Scientist: The target is a bacterial MaoC-like acyl dehydratase, with this sequence: MEIGEVLPEFTCPPVTRTQLALFAGASGDHNPIHVDEDAAKASGLPGAIIHGMLSMAVLGQLVTGWVPQKNLRSFATRFAAMNYPGDAIICRGKVVGKCQEGGENLVDLELEAWNSRGEKTLAGSARVMLS

The starting antibody Fv is: VH: EVQLVESGGGLIQPGGSLRLSCVVSGFTIRNQYMSWIRQAPGKGLEWVSVIAHYDYTVYADSVKGRFTISRDSSQNTLYLQMNSLRAEDTAVYYCARDRSYNDAWGQGTLVTVSS VL: DIQMTQSPSPLSASVGDRVTITCQASQDIDKYLNWYQQKPGKAPKLLIHDSTTLAAGVPSRFSGSGSGTDFTFTISSLQPEDIATYYCQQNLIYPRTFGGGTKVEIK

Predicted structure:
Amino acid sequence: MEIGEVLPEFTCPPVTRTQLALFAGASGDHNPIHVDEDAAKASGLPGAIIHGMLSMAVLGQLVTGWVPQKNLRSFATRFAAMNYPGDAIICRGKVVGKCQEGGENLVDLELEAWNSRGEKTLAGSARVMLS
Amino acid sequence: EVQLVESGGGLIQPGGSLRLSCVVSGFTIRNQYMSWIRQAPGKGLEWVSVIAHYDYTVYADSVKGRFTISRDSSQNTLYLQMNSLRAEDTAVYYCARDRSYNDAWGQGTLVTVSS
Amino acid sequence: DIQMTQSPSPLSASVGDRVTITCQASQDIDKYLNWYQQKPGKAPKLLIHDSTTLAAGVPSRFSGSGSGTDFTFTISSLQPEDIATYYCQQNLIYPRTFGGGTKVEIK
């Protein structure tokens, strides 16, 4: 892996309102802006929005689809914009650093998620071990 | 070595159907993004379709509802089913590997739609 | 959809000349811009991805720059084998879209 080399892109199909309702039940995040179109619109949003934690899990699949989960040494994200039901989530990664520590070859990644409208929704970083 | 070989092109009348195949060697198409890109004679490149992870598919508006991209991972083969063909679909059709850029291309197969 | 406007088209230059091709996107595409070379009768070949990154085996006389909406592709010293049509492509969102192409000829 060379600095500047990109990971295979990962695109999550559009998240449905049914999936959002199921996630709200499982996660305990019952904020009505995720499941109720009228409540979201009353809050000034164009409609229901996807849970931040669900979006973060989708971005994590970019990395775990590339390397075994045990090789993931750190993973951090920051939310930048919203995803809505019907948005595909497009995840990308690029190598931005390399180092060797304790006999392990480590690679630092810059991670991004984008919605179908061309807005960056997540910015993140990861460190992975490559054998 | 990476090799993509398209086939199934030919002459067809408007309203007809064709299925294009792209046999891949040198990498496995399971969960690999794969694209179809076309070029009308004497014209520029036009993106047609992609098949992504979990067989999520996206189509250009000009072909949506008429074309279907699919793959058979056991045969390492990408397909494009083209229905309700029109004269404007006349082009060389390329299959290509997609890694946020198209780094491997076949040599293309010509589809001619004419009365 | 993101429109890609490419100029000039066509372009004539002499061997050894510095050749510059520009590509403008209808909205901010960050760095997600690729450049392809296509010779007559052949499939396109990737030259540059992510605006500036040379693909493997591509000669160093080729380069790219830009981000946001304005992108530049440069051949520092035109060689006879560089006669081709060059295309930009945005890869930020679907549908992927290409510029109209720039045919480079030797005068």

How does it sit?

Colleague: The heavy chain lies along target residues V6 to P14, while the light chain covers strand residues R92, E112 and W114 and the loop at R117 and G118. Both reach E9. Numbering is sequential along each chain, with H: and L: marking the antibody and target residues left unprefixed. All structures and binding effects here are computed, not measured.

Scientist: In CDR-L1, L:K31 forms a salt bridge with E112 and sits near the like-charged K94. What does L:K31R do?

Colleague: It is predicted to be helpful and becomes the baseline. Arginine has the same partners, so the contacts don't explain the gain, though its broader charged group may suit E112.

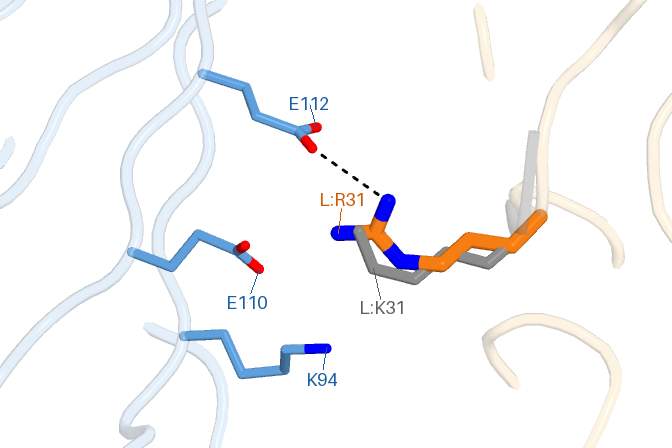
L:K31R near K94, E110 and E112, with the old side chain gray, the new one orange and target residues blue. Dashes in these pictures mark polar contacts in a single prediction; a bond that most other predictions lack is treated as absent in the text.

Scientist: The backbone of L:N91, in CDR-L3, hydrogen-bonds to R92. What about L:N91E?

Colleague: That design scores far below the baseline and cannot be placed reliably. A negative charge may be unwelcome here, despite the nearby arginine.

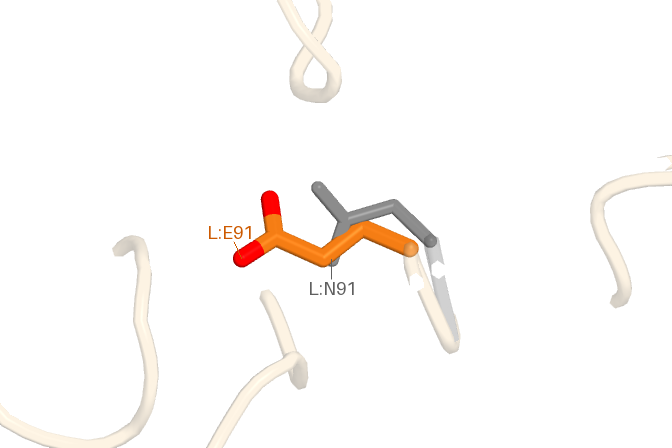
L:N91E laid onto the earlier pose, with no target residue close enough to draw.

Scientist: L:L92 also bonds to R92 through its backbone, and rests against W114 and G118. And L:L92S?

Colleague: It is expected to hurt badly, and the binding position becomes uncertain. Serine could keep the backbone bond, so the likely loss is leucine's hydrophobic cover over the tryptophan.

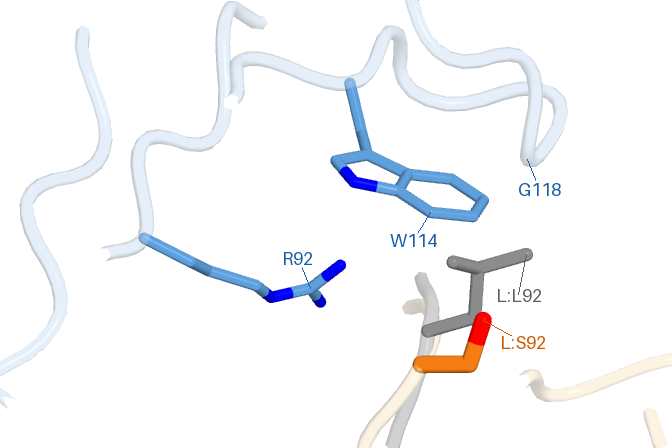
L:L92S with R92, W114 and G118.

Scientist: L:Q27, in CDR-L1, hydrogen-bonds to the backbone of R117. How does L:Q27E fare?

Colleague: It is predicted to bind more weakly, with no dependable pose. Glutamine's amide can donate a hydrogen bond and glutamate cannot, which would matter if the partner is a backbone carbonyl.

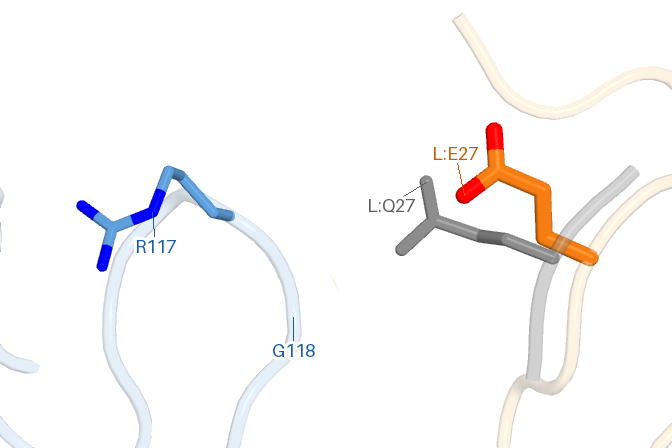
L:Q27E with R117 and G118.

Scientist: L:I93 lightly brushes I90, R92 and the stretch from N115 to G118. What happens with L:I93H?

Colleague: It is predicted to be very harmful, leaving the arrangement unresolved. A broad, polar ring may fit poorly against that loop.

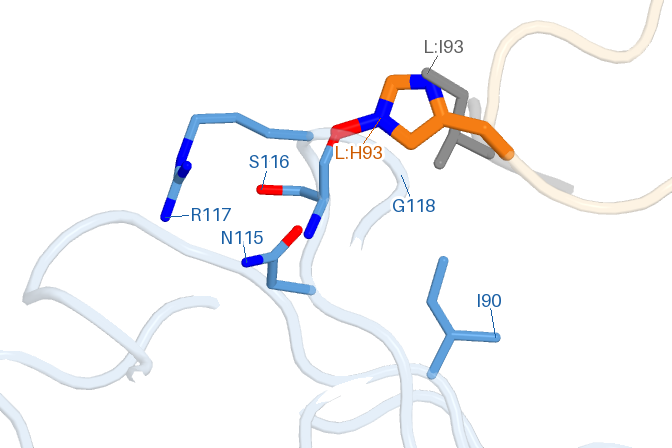
L:I93H with I90, N115, S116, R117 and G118.

Scientist: In CDR-H1, H:Y33 lies against E9, F10 and T11, hydrogen-bonding to T11 and to the backbones of E9 and T11. What about H:Y33F?

Colleague: It scores far below the baseline, without a trustworthy pose. Only the hydroxyl is removed, so its hydrogen bonds probably help anchor the heavy chain.

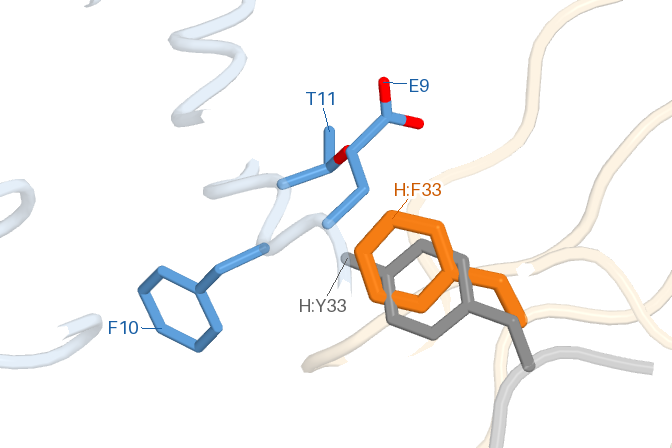
H:Y33F with E9, F10 and T11.

Scientist: H:Y54, in CDR-H2, leans on F10. L:R96, in CDR-L3, forms a salt bridge with E9 and lies near the like-charged R92. Suppose H:Y54N and L:R96N come together?

Colleague: The pair is expected to hurt greatly, and the docking is uncertain. It gives up both an aromatic contact and a charge pairing, so neither mutation can be blamed alone.

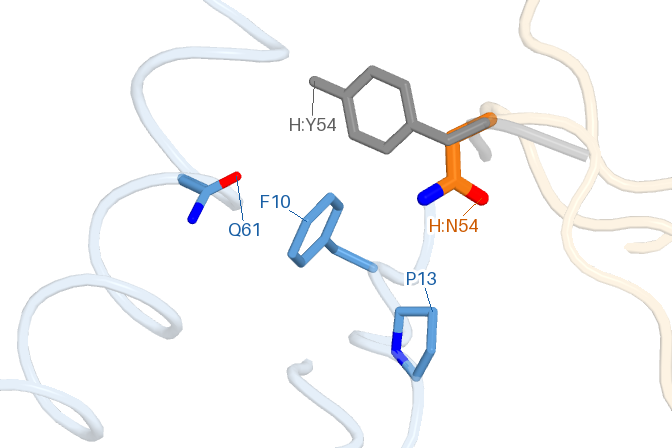
H:Y54N laid onto the earlier pose, with F10, P13 and Q61.

Scientist: L:Y32 sits against R92 and W114 and hydrogen-bonds to E112. What does L:Y32D give?

Colleague: Predicted binding is much weaker, with no clear placement. Aspartate lacks the ring that covers those large side chains, and it may repel E112.

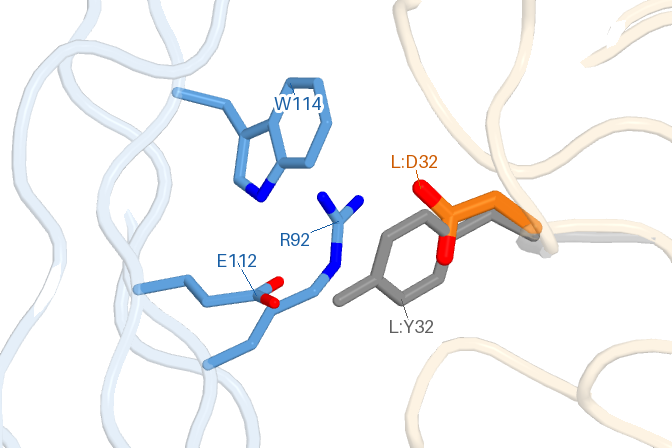
L:Y32D laid onto the earlier pose, with R92, E112 and W114.

Scientist: H:A52 has no consistent target contact, and H:Y54 still leans on F10. How about H:A52V with H:Y54S?

Colleague: This design scores above the baseline, and both mutations are carried forward. The valine grazes T11, and the serine grazes T11 and P13. Trading bulk between the positions may help the loop settle, but the credit can't be divided. The tyrosine seems dispensable here, which casts suspicion on L:R96N in the earlier pair without proving it responsible.

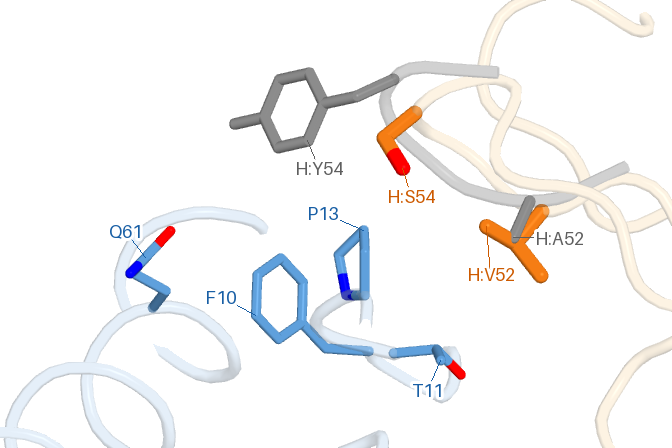
H:A52V and H:Y54S with F10, T11, P13 and Q61.

Scientist: H:D98, in CDR-H3, makes no lasting contact with the target. What about H:D98L?

Colleague: It is predicted to bind far more tightly and becomes the baseline. Leucine nestles against E9, H:R99 gains a backbone-to-backbone hydrogen bond with E9, H:S100 bonds to the L7 backbone, and H:V52 settles onto T11. Meanwhile H:S100 loses its bond to E9, and H:Y33 loses those to the E9 backbone and the T11 side chain. Replacing an acid near E9 with a nonpolar group probably removes repulsion and lets the loop lie closer.

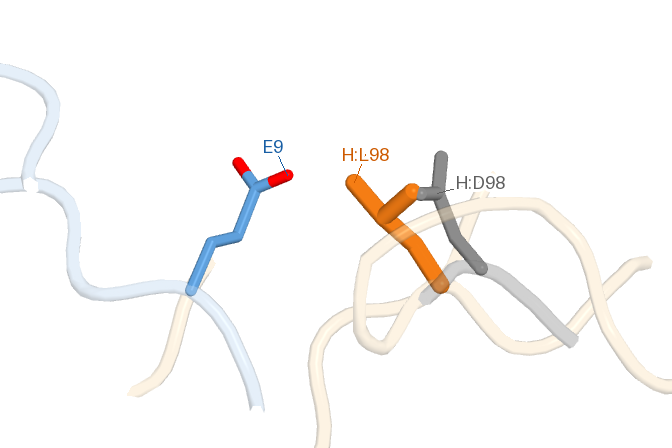
H:D98L with E9.

Scientist: H:Y56, in CDR-H2, spans T11, P13 and P14. And H:Y56I?

Colleague: That is predicted to be strongly harmful. Isoleucine holds only P13, while H:V52 and L:Y94 lose their T11 contacts and H:L98 loses E9. A flat aromatic ring probably covers the prolines in a way a shorter, branched group cannot.

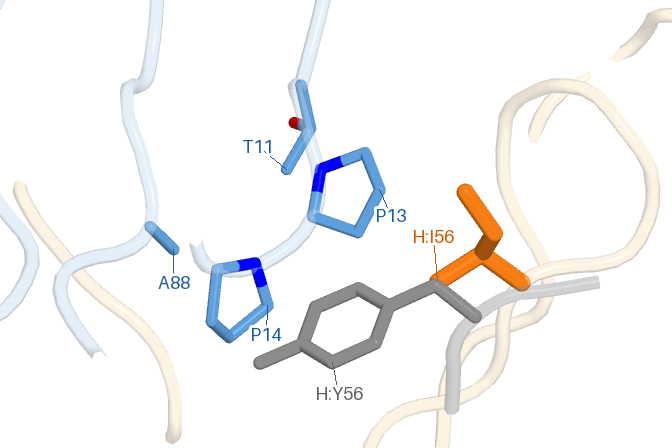
H:Y56I with T11, P13, P14 and A88.

Scientist: Back at L:N91, with its backbone bond to R92, what does L:N91D do?

Colleague: It scores below the baseline. Aspartate keeps that bond and adds a salt bridge to R92, but contacts disappear between H:V52 and T11, H:L98 and E9, and L:I93 and R117. Both acids fare poorly here, perhaps because the charge disturbs the neighbouring network around E9. A new salt bridge need not improve the whole interface.

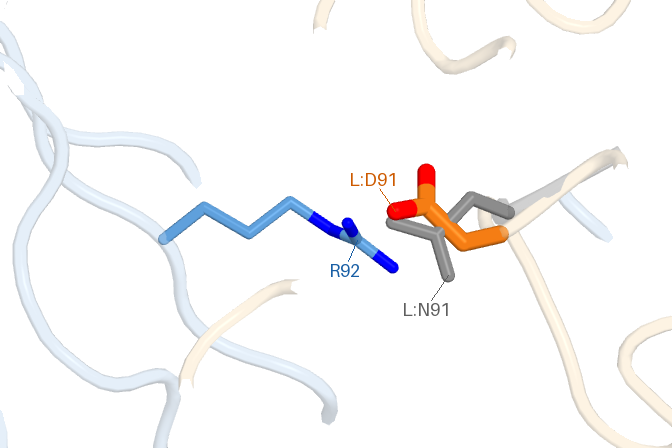
L:N91D with R92.

Scientist: L:I93 now rests against S116 and R117. How does L:I93P compare?

Colleague: It is predicted to be harmless but no better, so isoleucine stays. Proline skims I90, S116 and G118, and L:L92 loses its backbone bond to R92. Given the histidine result, compact, nonpolar character may matter more here than exact contacts.

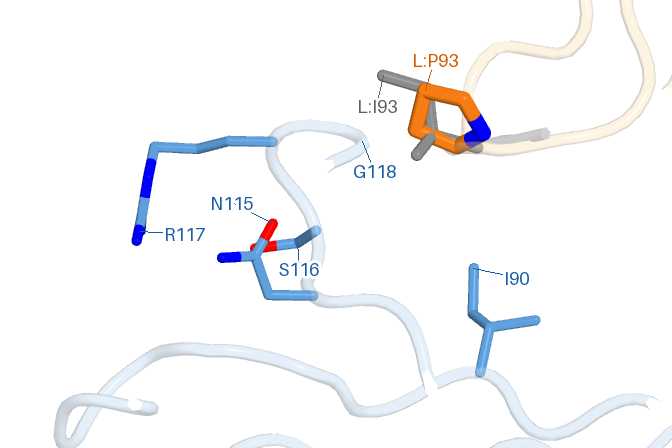
L:I93P with I90, N115, S116, R117 and G118.

Scientist: H:Y33 still lies against E9, F10 and T11, but now hydrogen-bonds only to the T11 backbone. What does H:Y33F do in this setting?

Colleague: It is expected to hurt, though less than before. Phenylalanine touches only E9, and CDR-H3 loses the H:L98 contact with E9 and its bonds to the E9 and L7 backbones. The hydroxyl probably helps hold the whole segment in place.

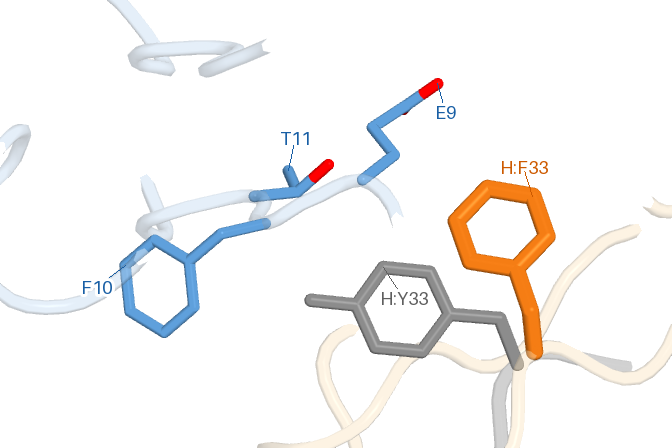
H:Y33F in the updated baseline, with E9, F10 and T11.

Scientist: Which design comes out best overall?

Colleague: The one carrying L:K31R, H:A52V, H:Y54S and H:D98L. It scores far above the start, and its interface is predicted with confidence. Its sequence is: VH: EVQLVESGGGLIQPGGSLRLSCVVSGFTIRNQYMSWIRQAPGKGLEWVSVIVHSDYTVYADSVKGRFTISRDSSQNTLYLQMNSLRAEDTAVYYCARLRSYNDAWGQGTLVTVSS VL: DIQMTQSPSPLSASVGDRVTITCQASQDIDRYLNWYQQKPGKAPKLLIHDSTTLAAGVPSRFSGSGSGTDFTFTISSLQPEDIATYYCQQNLIYPRTFGGGTKVEIK

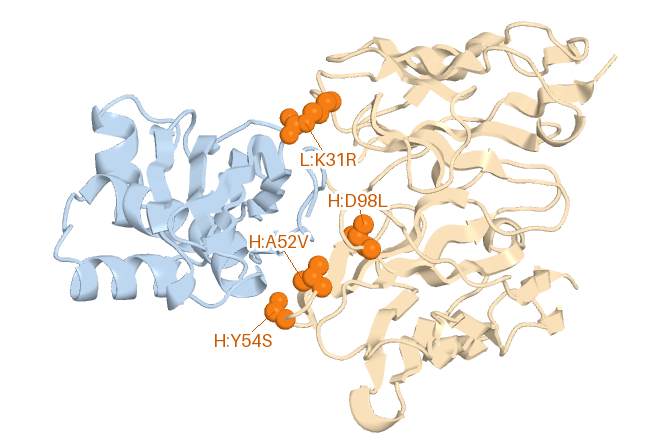
The final complex, with the target pale blue, the binder pale orange and the changed side chains as orange spheres.

Scientist: So what does this target want from a binder?

Colleague: Along E9 to P14, the predictions favor tyrosine at H:33 for its ring and hydroxyl, an aromatic at H:56 over the prolines, and nonpolar leucine at H:98 beside E9. Valine at H:52 and serine at H:54 are favored as a pair, and L:R96 is probably worth keeping opposite E9.

Around R92, E112 and W114, they favor arginine at L:31, tyrosine at L:32 and hydrophobic leucine at L:92. The R117 loop suits glutamine at L:27 and a compact nonpolar residue at L:93.

They argue against histidine at L:93, against stripping rings or hydrophobic bulk from H:56, L:32 and L:92, and against acids at H:98, L:27, L:32 and L:91, even where a target arginine lies close by.